User: A glutamate in one of the target's loops faces a cluster of nanobody arginines in the starting model. The target is a GntR family transcriptional regulator from Erysipelotrichaceae, possibly just one domain.

Target: MKILISNYSSLPIYEQIREQIKEAILKGEIEPGSMLPSIRVLASQCKVGVITVKRAYEELEKEGLIFNRQGKGCFVKEINQEEVIKLYEQQLKEQIKELCRFCKEHAISETRMLALIEECKEEE

Starting nanobody: QVQLQESGGGLVQPGGSLRLSCAASGDISRVFRMGWYRQAPGHQRELVAVKRIFGSEKYTESVKGRFTISRDNARKMVYLQMNSLKPEDTAVYYCNARASNPEVNIFETDDYWGQGTQVTVSS

The predicted pose of the binder on its target:
């Protein structure tokens, strides 16, 4: 799987790179401990500026998903399944909070919200 | 290109110990994981233990507490200390090195294998 850049996305390019690498790490599609491309190589492959890739890598490092070893490169950090689940649960919590705020703002009852959730489960 | 050479196999009685060694040579700069696999007659090759260069060690359930993987960076060696050996541990043991291919595809890795060393546990 390659990194795909869309000029029609509302996300900045560095964010598109960050999200795709993050999801690949969390799904186990990039093996823990393996090396990522150098900033220059990835910038060339994606046809973007070096600063864009550097920013994406810096954000991934701040999130604890990759680490740098000076002179050796950038590597995928090993995270355990419990940590991965907690990260997804936190993301889900934030989405639920936004859903609850939307319902209150538009006078949608809790009962109606739960009914809609059940409908979405059936639709796939 | 990575070359691996195993040693240390042999015949041992149940409850005994053996230490396998694997010397790595060649272009090892991209190797990020080394480990041991084994294959018994009529079975598929299975993971025994792995050690990531910048990470943890992992063991298959049947060898936990009995086997220990270790590395000597100075000698570029990987070891498998096998204690409390059982007849079911009888197999050919292969050293493995896994290397990154980030310039081609971040999702691709290369596996390198030694020729194997026989471990036989019988009374």
């Amino acid at each position: 799987m390659k990194i795909l850049i869309s000029n029609y996305s509302s996300l900045p390019i560095y964010e598109q790179i960050r999200e795709q690498i993050k999801e690949a790490i969390l799904k186990g599609e990039i093996e823990p401990g393996s090396m990522l491309p150098s900033i220059r190589v990835l910038a060339s492959q994606c046809k973007v500026g070096v600063i864009t890739v550097k920013r994406a890598y810096e954000e991934l490092e701040k999130e604890g998903l990759i680490f740098n070893r000076q002179g050796k490169g950038c590597f995928v950090k090993e995270i355990n399944q419990e940590e991965v689940i907690k990260l997804y649960e936190q993301q889900l919590k934030e989405q639920i909070k936004e859903l609850c705020r939307f319902c209150k703002e538009h006078a949608i009852s809790e009962t109606r919200m739960l009914a809609l959730i059940e409908e979405c489960k059936e639709e796939e | 290109q990575v070359q691996l050479q195993e040693s240390g196999g042999g015949l041992v009685q149940p409850g005994g110990s053996l230490r396998l060694s694997c010397a790595a040579s060649g272009d090892i700069s991209r190797v990020f994981r080394m480990g041991w696999y084994r294959q018994a007659p009529g079975h598929q090759r299975e993971l025994v233990a792995v050690k990531r260069i910048f990470g943890s060690e992992k063991y298959t359930e049947s060898v936990k507490g009995r086997f220990t993987i270790s590395r000597d960076n100075a000698r570029k060696m990987v070891y498998l200390q096998m204690n409390s050996l059982k007849p079911e541990d009888t197999a050919v043991y292969y050293c493995n090195a896994r290397a990154s291919n980030p310039e081609v595809n971040i999702f691709e890795t290369d596996d390198y294998w030694g020729q194997g060393t026989q471990v036989t546990v019988s009374s």

How is the site arranged?

Model: Numbering sequentially along each chain, that glutamate is E31, paired with binder R33, R52 and R98. CDR1 lies along the same target loop, CDR2 reaches the strands and E78, and CDR3 meets a largely hydrophobic patch. All structures and binding effects here are computed predictions, and none is a measurement.

User: What does S100R do? Binder S100 in CDR3 rests against target M35 and hydrogen-bonds to its backbone.

Model: It is expected to hurt badly, so the starting sequence remains the working design. The mutant has no reliable docked position. A long, charged arginine probably cannot fit where serine's small hydroxyl reaches the backbone.

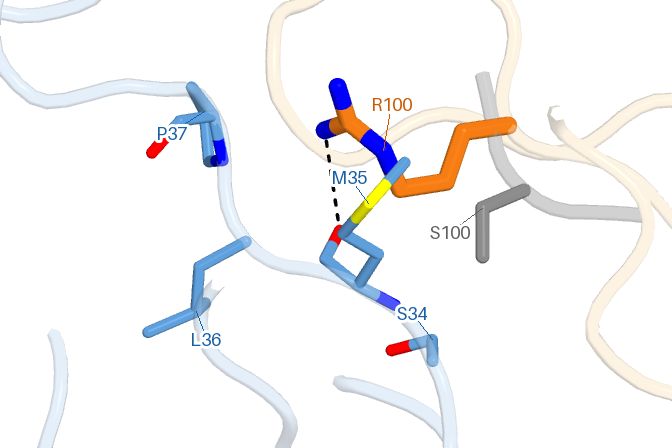
S100R is shown near S34, M35, L36 and P37, with the old side chain gray, the new one orange and target residues blue. In every panel, a dashed line is a polar contact in that particular model; a bond that most other predictions lack is treated as absent in the text.

User: And G55R? This CDR2 glycine only grazes target E78.

Model: That mutant scores far below the working design, and its placement is uncertain. Although arginine could in principle pair with E78, the loop may need glycine's small size or backbone freedom.

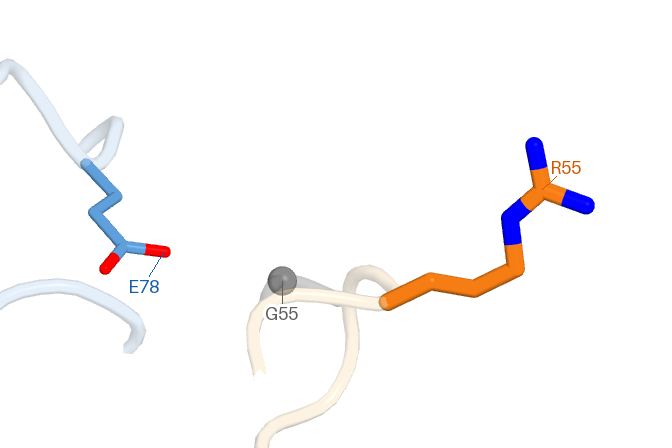
G55R is overlaid on the earlier design's pose beside target E78.

User: In CDR3, P102 lies against target P37. What about P102T?

Model: It comes out ahead in the prediction and becomes the working design. T102 keeps the P37 contact and adds a backbone hydrogen bond to target Q45. Binder F107 trades target A24 for I3 and I21, while binder F54 picks up K72. Removing proline's ring may let CDR3 settle more closely.

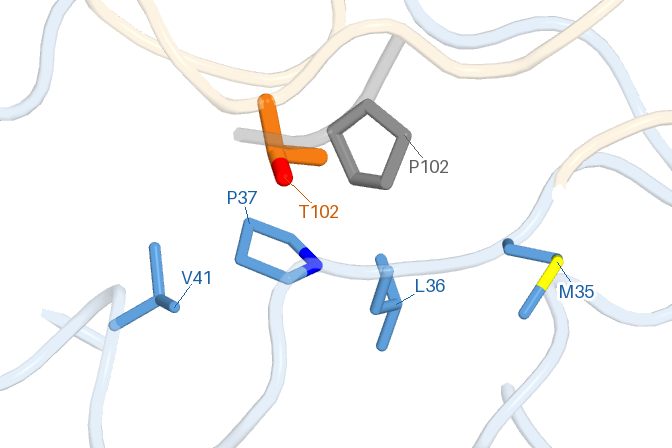
P102T appears with target M35, L36, P37 and V41.

User: F54 in CDR2 now covers target F67, R69, K72 and F75. How does F54Y fare?

Model: This change is expected to help, and it is carried forward. Tyrosine retains F67, R69 and F75 but loses K72, and binder E103 gains a backbone hydrogen bond to Q45. A ring with a polar tip may suit this mixed aromatic and charged surface, though no hydrogen bond from the hydroxyl is evident.

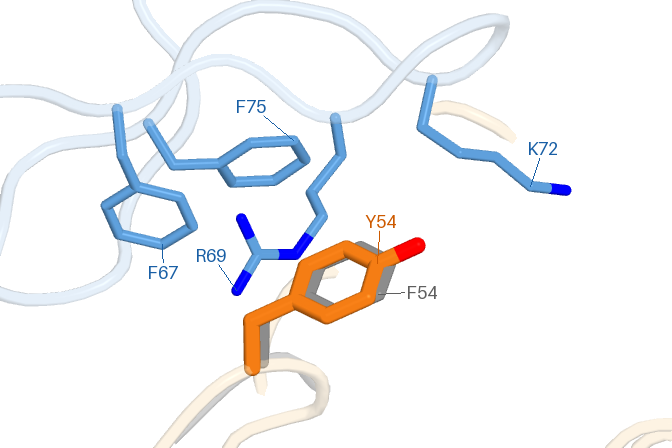
F54Y is shown among target F67, R69, K72 and F75.

User: What about I106L, where the CDR3 isoleucine touches target P37 and Q45?

Model: The mutant scores about level with the working design, which keeps isoleucine. Leucine holds both contacts and adds V41, but the bond from binder E103 to Q45 disappears. The gain and loss may cancel.

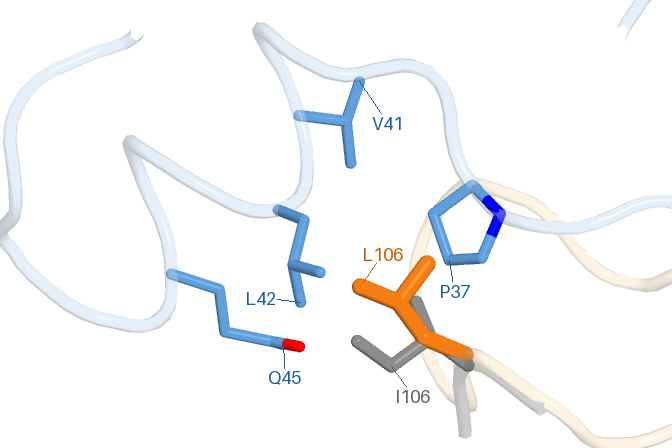
I106L appears beside target P37, V41, L42 and Q45.

User: Take G55V/S56R. G55 skims target E78, while S56 hydrogen-bonds to it through backbone and side chain.

Model: The pair falls far behind in the prediction, with no dependable binding pose. Valine may strain the loop, and arginine removes the bonding hydroxyl, but their effects cannot be separated.

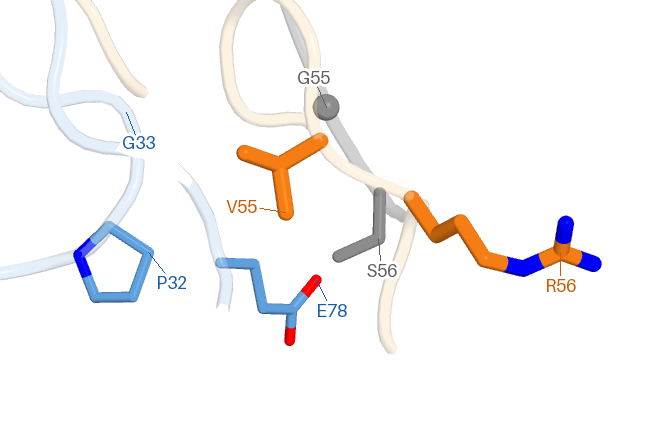
G55V/S56R is shown with target P32, G33 and E78.

User: And Y54F/E103D? Y54 sits on target F67, R69 and F75, and E103 in CDR3 has that backbone bond to Q45.

Model: This mutant scores below the working design. F54 regains K72, while D103 hardly reaches Q45. The earlier comparison favors tyrosine, so reverting it probably contributes; aspartate's own effect is unclear.

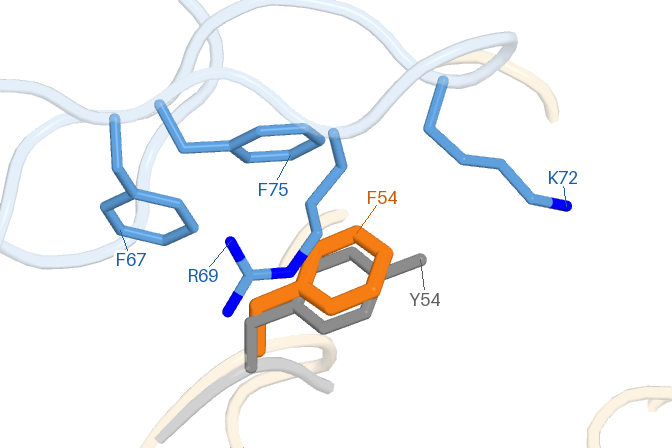
The Y54F change is drawn with target F67, R69, K72 and F75.

User: What does R98H/F107W do in CDR3? R98 forms a salt bridge with target E31, and F107 nestles among M1, I3, I21, I30, L36, P37 and L42.

Model: Together they are expected to hurt severely, and no convincing complex emerges. Histidine is shorter than arginine and mostly neutral, while tryptophan may overfill the hydrophobic pocket. Either could be responsible.

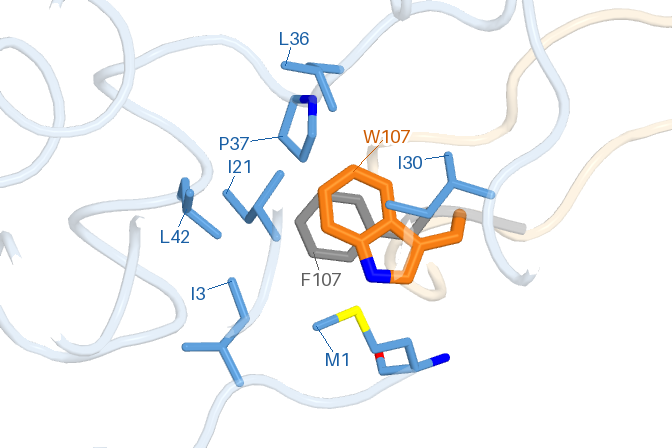
The F107W change appears among target M1, I3, I21, I30, L36, P37 and L42.

User: Consider R52L/I53R in CDR2. R52 has salt bridges to target E31 and E78, and both touches P32 and bonds to its backbone. I53 makes no lasting contact.

Model: The mutant comes out ahead in the prediction, and both changes join the working design. L52 lies against G33 and E78, giving up the salt bridges, and R53 sits near the similarly charged target K72. These contacts do not explain the gain, and neither change can be credited alone.

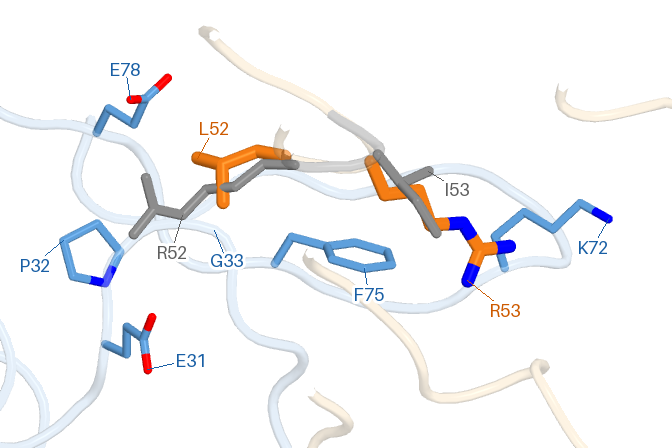
R52L/I53R is shown with target E31, P32, G33, K72, F75 and E78.

User: How about S56T, at the serine that hydrogen-bonds to target E78?

Model: It scores far below the working design and cannot be placed with confidence. Threonine keeps a hydroxyl, so its extra methyl may crowd the loop or turn that hydroxyl away.

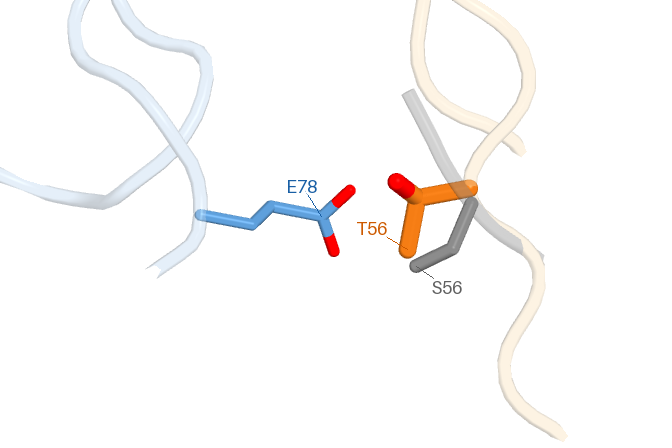
S56T is superimposed on the earlier design's pose near target E78.

User: And Y54G, replacing the ring that lies on target F67, R69 and F75?

Model: The prediction puts it far behind, without a settled pose. Glycine presumably leaves that surface uncovered and loosens CDR2.

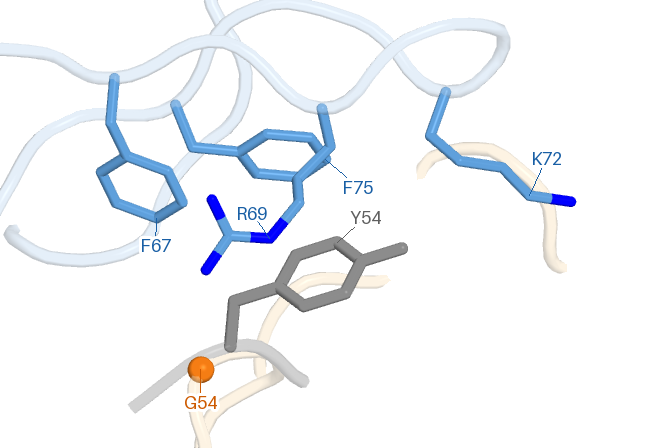
Y54G is laid over the earlier design's pose with target F67, R69, K72 and F75.

User: What about R33A/S100P? R33 in CDR1 pairs with target E31, and S100 contacts M35 and bonds to its backbone.

Model: This combination is expected to hurt greatly, and the docking is unreliable. Alanine removes a charge, while proline removes a hydroxyl and constrains CDR3. The result fits a need for serine at 100, but does not isolate it.

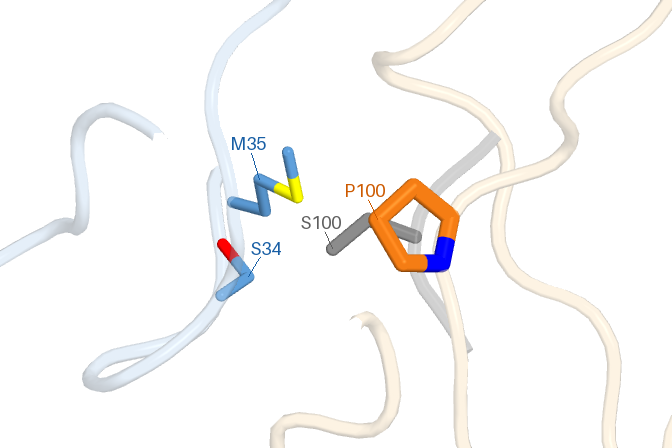
The S100P change is overlaid on the earlier design's pose beside target S34 and M35.

User: Does Y54E alter things? The tyrosine's partners are still target F67, R69 and F75.

Model: It lands far behind in the prediction, with no trustworthy pose. Glutamate might seem a match for R69, but the results for glycine, glutamate, phenylalanine and tyrosine together suggest that aromatic packing matters more here.

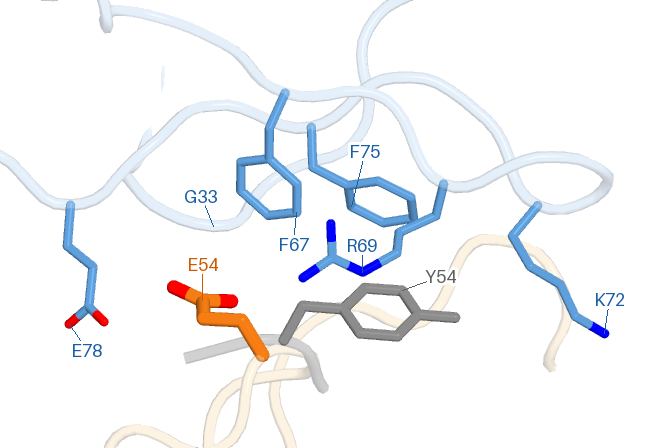
Y54E is placed on the earlier design's pose among target G33, F67, R69, K72, F75 and E78.

User: F32 in CDR1 lies along target E31, G33 and S34. What does F32A do?

Model: The mutant scores far below the working design. Alanine touches the same residues, but binder S100 loses its packing and hydrogen bond with M35. Binder R53 shifts from K72 to F75, binder K58 pairs with E78, and F107 regains A24. The ring's bulk may help seat the neighbouring loops.

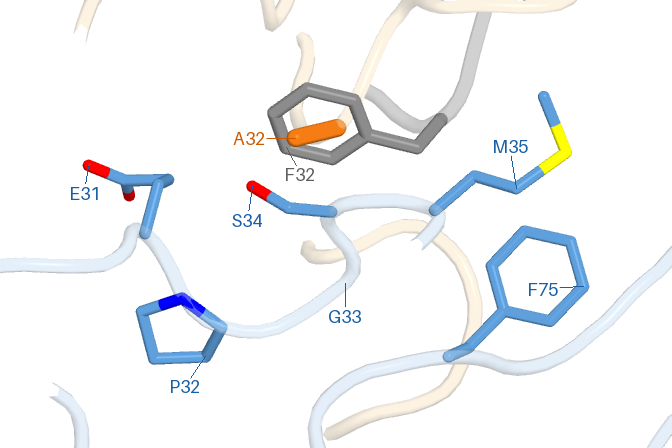
F32A appears with target E31, P32, G33, S34, M35 and F75.

User: And R33K/G55Y? R33 makes its salt bridge to target E31, and G55 just brushes E78.

Model: A large drop is predicted, leaving this mutant behind and its position unresolved. Lysine keeps the charge but has different bonding geometry, and tyrosine adds considerable bulk. Every mutant replacing G55 fares poorly, although R33K may contribute too.

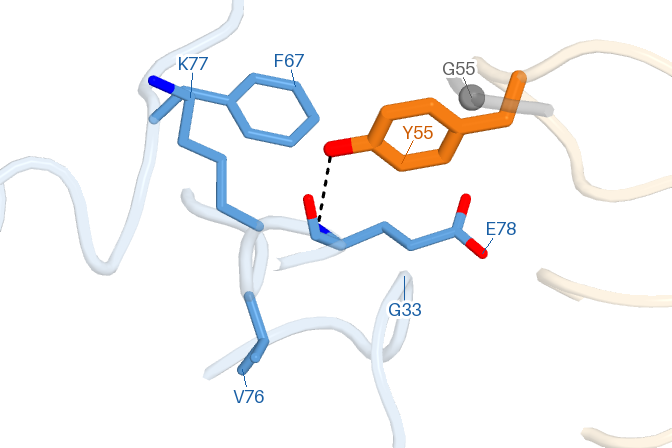
The G55Y change is overlaid near target G33, F67, V76, K77 and E78.

User: Which design is best overall?

Model: The one carrying R52L/I53R/F54Y/P102T. It scores far above the start, with a confidently modelled interface.

Final nanobody: QVQLQESGGGLVQPGGSLRLSCAASGDISRVFRMGWYRQAPGHQRELVAVKLRYGSEKYTESVKGRFTISRDNARKMVYLQMNSLKPEDTAVYYCNARASNTEVNIFETDDYWGQGTQVTVSS

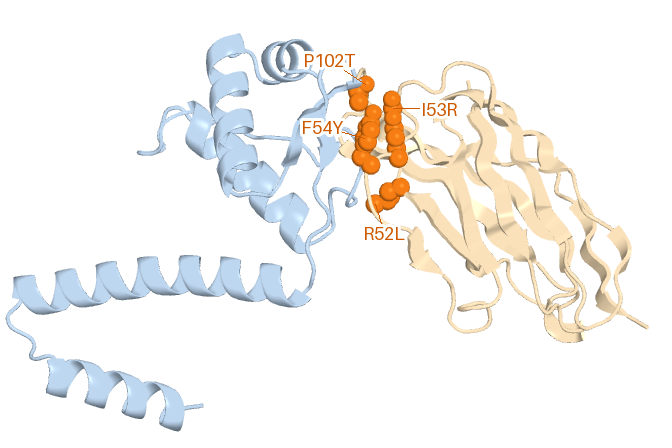
The whole final complex shows the target in pale blue, the binder in pale orange and side chains that differ from the start as orange spheres.

User: So what does this target want from a binder?

Model: The predictions favor aromatic side chains at separate spots: binder F32 along the target's E31 to S34 loop, Y54 on F67, R69 and F75, and F107 in the hydrophobic pocket. Binder R33 and R98 supply positive charge to E31, though these arginines and F107 are only changed in pairs. Small serines at 56 and 100 bond to target E78 and the M35 backbone.

Threonine is preferred to proline at binder 102, isoleucine and leucine serve about equally at 106, and L52 with R53 is favored as a pair. The predictions argue against replacing G55, enlarging either serine, or removing the rings at 32 and 54, even when the new side chain offers an apparently matching charge.